Biochemist: A histidine near the target's C-terminus sits against a pair of the binder's aromatic rings. What are these proteins?

Structural biologist: The target is a Nudix hydrolase domain-containing protein from Lacticaseibacillus, and its partner is a 64-residue minibinder. Every structure and binding outcome here comes from computation rather than experiment.

Biochemist: The target sequence is: MLVLQFYHGRLIWVHNVKRKWELTGGKLEPGETVIQAAVRESYEESGAIVEPSAISSLGYYVLPTGHVTAVVQAEVLCLEAIPATSETDDRRLLFAPLPDAEQSFHDHIYRQIFQHIGWPHE

The starting binder is: MAREVREEPSDAERREVAEAARRAAERYGVRVVGAINFRYPDGSRVVVVKDDDDEFYRYYFPPR

A model of the two together, with the target as the first chain:
């Protein structure tokens, strides 16, 4: 799943230790729902506390490999430190997307999601 | 319904993605390499089809 985390109108970007800047996401654990995964990954990757009731579905995307990624949007309740065991080592809260060159992925899927939700300037 | 978060696409959603990909391939002669299905609160969907040259094509599906 992929989660767009908003805190006071700013989108949370995370820096992956092996890549660059990206949005929070990951695979579901066995028996885990998309909502549960979004809550867990929000804390683990960005230190963001998200209540299940503040998560809404935007849809999903599929790549040629056949993998399906659920896309959700979340309103963040509060921020804590990123866990020391995280795959990410930094976060940024922004009113606009990072330049493409600073991002981990260059398939332009984020841009289509931003167009769908009307961000920035929501 | 607006609170439902799907883990997998429904059969109807899979058919919409396949239909959008087919329309894009026929109309533009492109190779489709991915798709995004967006859900709206009114029950409508927009399928965004991606080709192998990073171009995107949008197809609207009305509420049921």
């Amino acid at each position: 799943m992929l989660v767009l985390q908003f805190y006071h109108g700013r989108l949370i970007w995370v820096h992956n230790v092996k890549r660059k800047w990206e949005l929070t996401g990951g695979k579901l654990e066995p028996g885990e729902t998309v909502i549960q995964a979004a809550v867990r990954e929000s804390y683990e990757e960005s230190g963001a506390i998200v209540e299940p009731s503040a998560i809404s579905s935007l849809g999903y995307y599929v790549l040629p490999t056949g993998h399906v990624t659920a896309v959700v949007q979340a309103e963040v309740l509060c921020l804590e430190a990123i866990p020391a065991t995280s795959e990410t080592d930094d976060r940024r809260l922004l009113f606009a997307p990072l330049p493409d060159a600073e991002q981990s992925f260059h398939d332009h899927i984020y841009r289509q999601i931003f167009q769908h939700i009307g961000w920035p300037h929501e | 319904m607006a609170r439902e978060v799907r883990e997998e696409p429904s059969d109807a959603e899979r058919r919409e993605v396949a239909e959008a990909a087919r329309r894009a391939a026929e109309r533009y002669g492109v190779r489709v390499v991915g798709a995004i299905n967006f859900r709206y609160p009114d029950g409508s969907r927009v399928v965004v089809v991606k080709d192998d040259d990073d171009e995107f094509y949008r197809y609207y599906f009305p509420p049921r």

How do they meet?

Structural biologist: The binder's first strand pairs with the target's strand at Leu58, Tyr60 and Val62. Binder Phe38 and Tyr40 touch that histidine, His116, on a neighboring helix, while the binder's N-terminal loop reaches target Val34. Each variant is compared with the parent sequence, the best design up to that point.

Biochemist: What does Lys50→Arg do in the binder's second strand?

Structural biologist: It is computed to be unfavorable. Lysine rests against target Asp107, whereas arginine only grazes it. The positive charge is preserved, so the broader guanidinium group may simply fit less well. Lys50 stays.

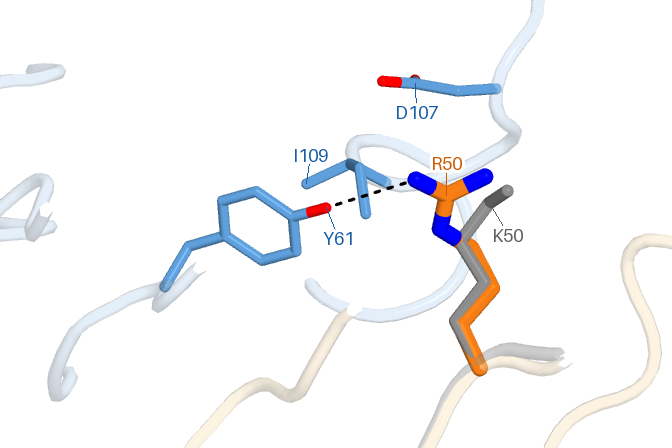
Lys50→Arg near target Tyr61, Asp107 and Ile109, with the old side chain gray, the new one orange and target residues blue. The close-ups each come from a single predicted structure, whose polar contacts are dashed; the text counts only contacts that most of the models share.

Biochemist: And Arg39→Leu, in the first strand?

Structural biologist: That mutation is predicted to stabilize the complex greatly. Arginine's hydrogen bond to target Ser57 goes, but leucine keeps the backbone pairing with Leu58 and the contact with Gly59. It adds packing against Leu58 and a backbone hydrogen bond to His116. Elsewhere, binder Val5 gains target Ser56, and the Arg6 backbone bonds to target Tyr60. A compact nonpolar group probably seats better here. This becomes the parent sequence.

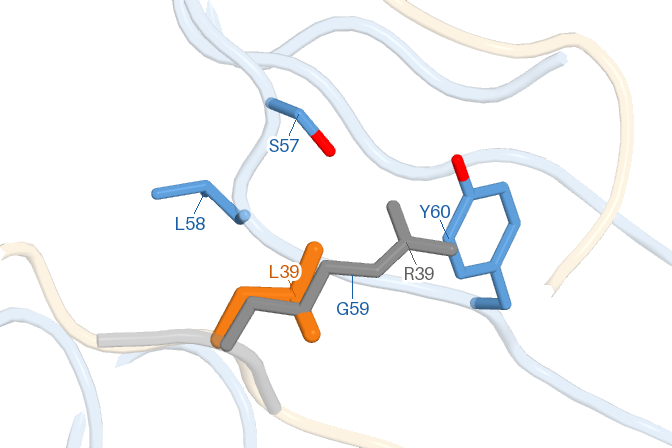
Arg39→Leu beside target Ser57, Leu58, Gly59 and Tyr60.

Biochemist: How about Arg3→Leu, in the N-terminal loop?

Structural biologist: The change is computed to be favorable. Arginine has no consistent contact, while leucine lies against target Ser57 and pairs with it backbone to backbone. Binder Val5 also reaches target Ile55 and Val72, suggesting that the whole loop settles. Leu3 is carried forward.

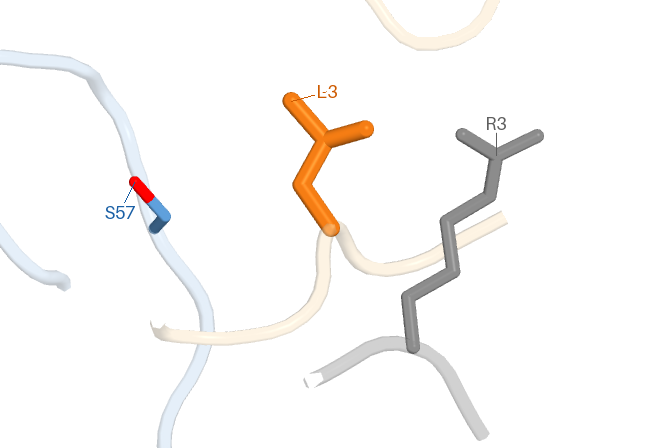
Arg3→Leu at target Ser57, with the old binder overlaid on the new pose.

Biochemist: What happens with Val5→Met in the same loop?

Structural biologist: It is predicted to destabilize the complex severely. Methionine touches the same target residues as valine: Val34, Ile35, Ile55, Ser56, Ser57 and Val72. However, binder Leu3 loses its hold on Ser57. The longer side chain may overfill this mostly hydrophobic pocket and lift the loop. Valine remains.

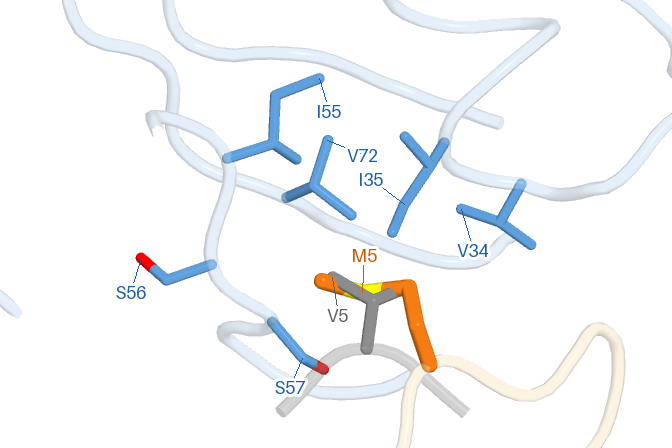
Val5→Met among target Val34, Ile35, Ile55, Ser56, Ser57 and Val72.

Biochemist: And Phe56→Leu, in the third strand?

Structural biologist: That is computed to be about neutral. The ring covers target His108, Ile109 and Gln112, and leucine retains only Gln112. Binder Lys50 gains a salt bridge with target Asp107, which may offset the loss. The parent sequence keeps phenylalanine.

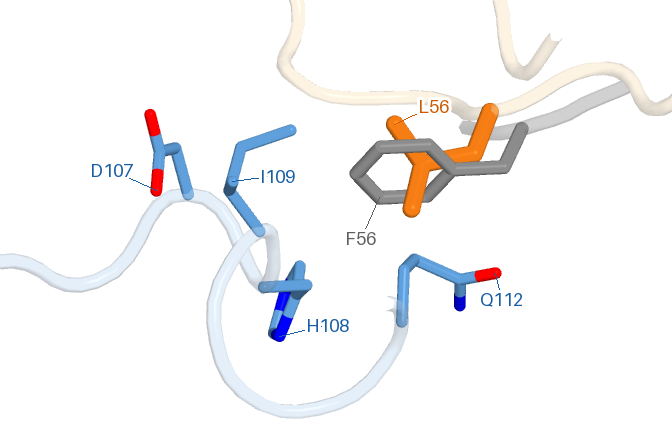
Phe56→Leu near target Asp107, His108, Ile109 and Gln112.

Biochemist: Back in the first strand, what about Phe38→Arg?

Structural biologist: This variant is computed to be highly unfavorable. Phenylalanine nestles against Gln112, Ile113 and His116 on the target helix. Arginine keeps His116 and touches Leu58, but loses the others. The binder shifts, and its Leu3 leaves target Ser57. A charged group is probably a poor substitute for a ring on this partly nonpolar surface, so Phe38 stays.

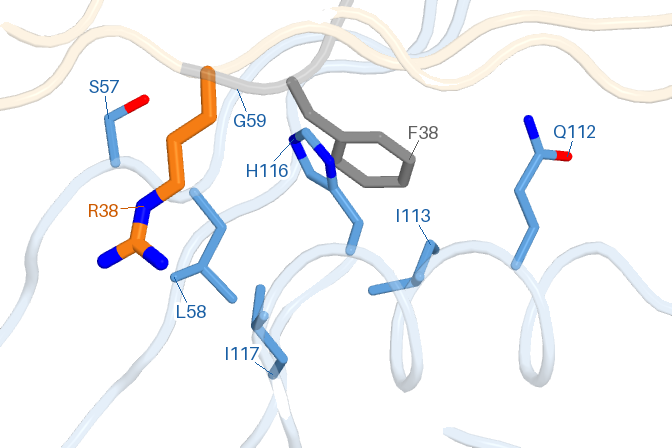
Phe38→Arg with target Leu58, Gln112, Ile113 and His116 among the surrounding residues.

Biochemist: What does Tyr40→Phe do?

Structural biologist: The complex is predicted to be strongly destabilized. Tyrosine both packs against target His116 and hydrogen-bonds to it. Phenylalanine keeps only the packing, and the binder adopts a different pose. The hydroxyl seems to help fix the orientation, and the parent sequence retains it.

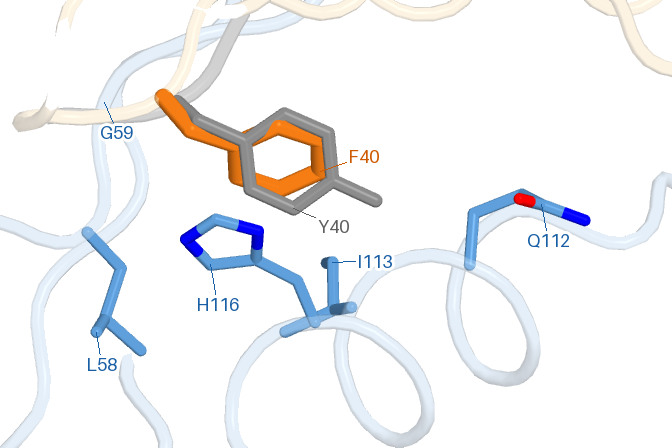
Tyr40→Phe near target Leu58, Gln112, Ile113 and His116, with the old binder overlaid on the new pose.

Biochemist: And Glu7→Ser, in the N-terminal loop?

Structural biologist: It is computed to be unfavorable. Glutamate lies along target Thr33 and Val34 and hydrogen-bonds to the Val34 backbone. Serine merely brushes its surroundings, apparently too short to make that bond. Binder Leu3 and Val5 lose contacts too, so glutamate stays.

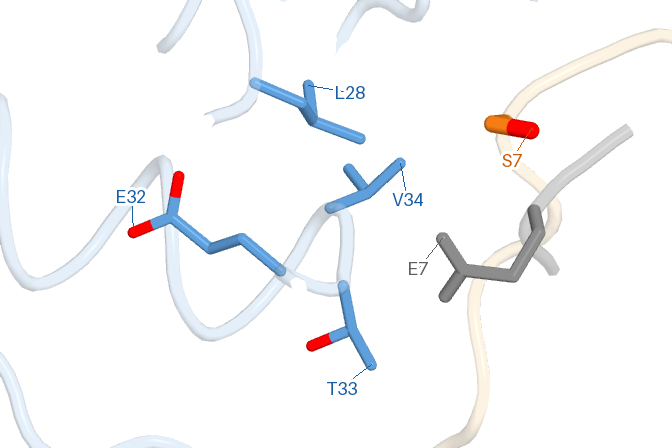
Glu7→Ser near target Leu28, Glu32, Thr33 and Val34.

Biochemist: How does Leu3→Thr fare?

Structural biologist: Threonine is predicted to destabilize the complex. Leucine's packing and backbone bond with target Ser57 both disappear, and binder Val5 loses target Ile55 and Val72. Like the original arginine, this polar residue seems unable to hold the loop's end down. Leucine is kept.

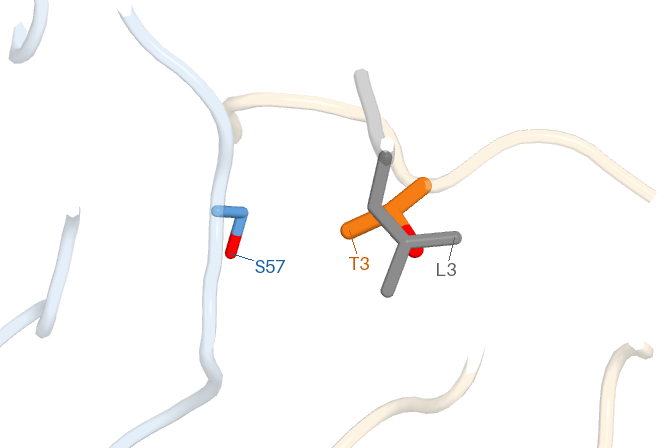
Leu3→Thr beside target Ser57.

Biochemist: What about Asp54→Asn, in the third strand?

Structural biologist: That mutation is computed to be favorable. Aspartate sits against target Asp107, putting like charges together. Asparagine keeps that contact, adds His108 and hydrogen-bonds to the His106 backbone, although binder Phe56 loses target Ile109. The neutral amide plausibly relieves repulsion while supplying a hydrogen-bond donor. Asn54 joins the parent sequence.

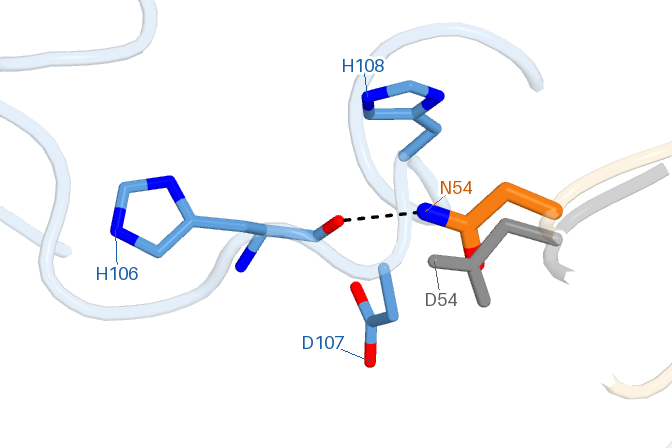
Asp54→Asn beside target His106, Asp107 and His108.

Biochemist: And Asn37→Leu, in the first strand?

Structural biologist: It is predicted to stabilize the complex and is carried forward. Both residues make the same backbone bond with target Tyr60, and binder Leu39 actually loses a contact with that tyrosine, so the contacts don't explain the gain. Leucine's greater preference for strands might contribute.

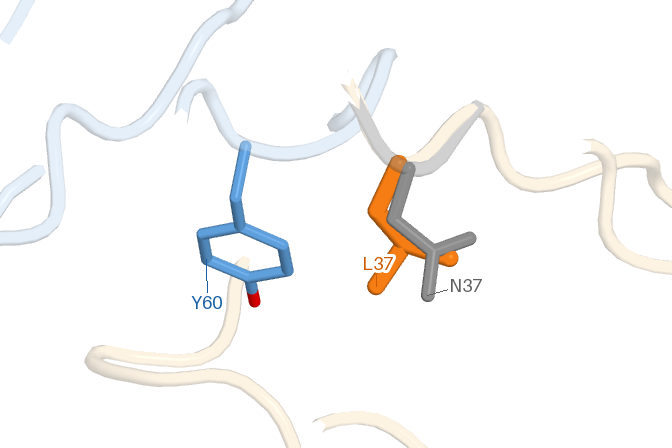
Asn37→Leu beside target Tyr60.

Biochemist: Does Glu4→Lys, in the N-terminal loop, change anything?

Structural biologist: The computed effect is negligible. Either residue only skims target Ser57, so the reversed charge probably has little to act on. Glu4 stays.

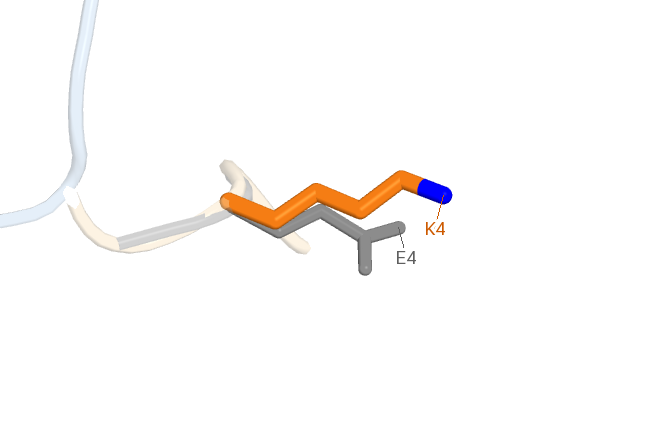
Glu4→Lys, with no target residue near enough to be drawn.

Biochemist: What about Val48→Ile, in the second strand?

Structural biologist: Predicted stability is essentially unchanged. Both branched side chains lean on target Gln112, although binder Arg58 loses its hydrogen bond to that glutamine in the variant. The extra carbon brings no evident benefit, and valine remains.

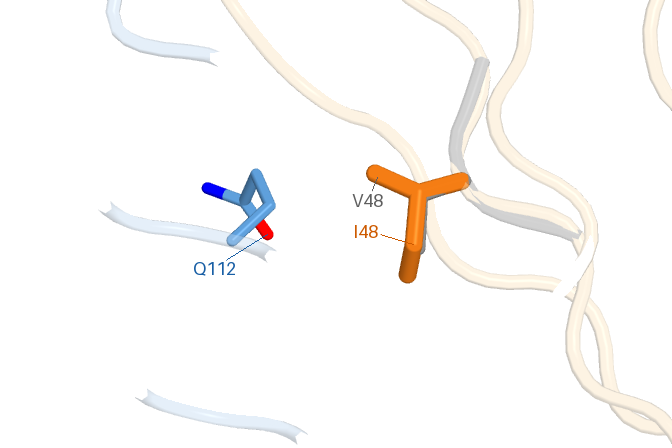
Val48→Ile beside target Gln112.

Biochemist: And Leu3→Val?

Structural biologist: It is computed to be roughly neutral, so leucine stays. Valine preserves both the packing and the backbone bond with target Ser57. Since valine resembles threonine in shape, the comparison suggests that nonpolar character matters more here than exact size.

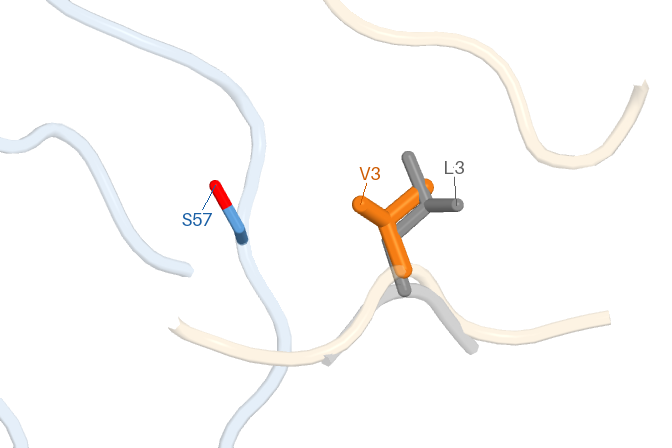
Leu3→Val beside target Ser57.

Biochemist: How does Ile36→Leu do in the first strand?

Structural biologist: The prediction shows no appreciable change. Leucine keeps isoleucine's contacts with target Tyr61 and Gln112 and adds Ile109. Either isomer seems to fill the space between the target's strand and helix adequately. Ile36 is retained.

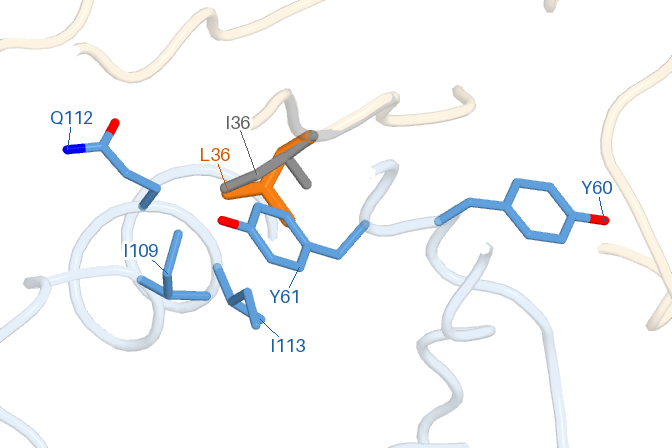
Ile36→Leu among target Tyr60, Tyr61, Ile109, Gln112 and Ile113.

Biochemist: What happens with Glu7→Trp?

Structural biologist: Tryptophan is predicted to destabilize the complex. It keeps target Thr33 and Val34, spreads onto Met1, Leu28 and Ala37, and bonds to the Glu32 backbone. Yet glutamate's bond to the Val34 backbone disappears, binder Leu3 leaves target Ser57, and Val5 loses target Ile55. Serine also gives up that bond and loosens the loop, suggesting that glutamate's particular anchor matters more than added surface. Glu7 stays.

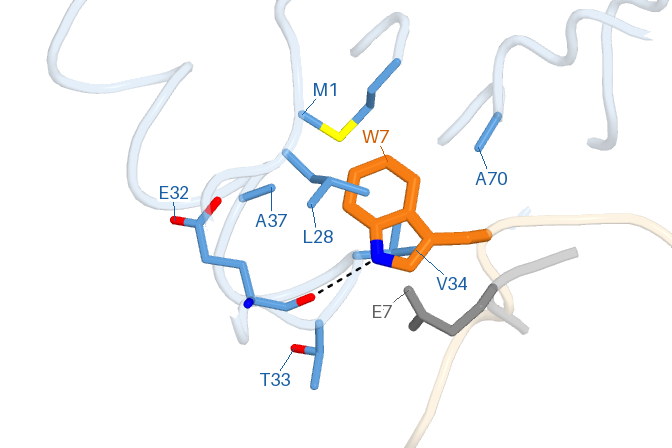
Glu7→Trp near target Met1, Leu28, Glu32, Thr33, Val34 and Ala37.

Biochemist: Which design comes out best overall?

Structural biologist: The one combining Arg3→Leu, Asn37→Leu, Arg39→Leu and Asp54→Asn. It is computed to be far more favorable than the start, with a confidently predicted interface. Its sequence is: MALEVREEPSDAERREVAEAARRAAERYGVRVVGAILFLYPDGSRVVVVKDDDNEFYRYYFPPR

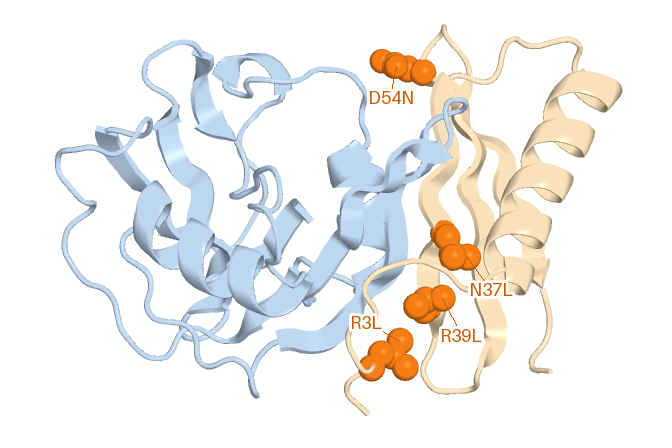
The final complex, with the target pale blue, the binder pale orange and the side chains that differ from the start as orange spheres.

Biochemist: So what does this target want from a binder?

Structural biologist: The predictions favor a central strand paired with target Leu58, Tyr60 and Val62, with leucine at binder positions 37 and 39 and either isoleucine or leucine at 36. Against the target helix, they favor the ring of Phe38 and the hydroxyl-bearing ring of Tyr40, which bonds to His116. Near target Asp107, lysine is preferred over arginine at binder position 50, and a neutral amide over an acid at 54.

In the binder's N-terminal loop, they favor leucine or valine at position 3, a compact valine at 5, and glutamate at 7 to reach the target's Val34 backbone. Binder positions 4, 48 and 56 tolerate the substitutions tried.

The predictions argue against arginine at binder positions 38 and 39, polar residues at 3, and removing the Tyr40 hydroxyl. They also disfavor extra bulk at 5 or 7, where a larger residue can touch as much of the target or more while costing its neighbors their contacts.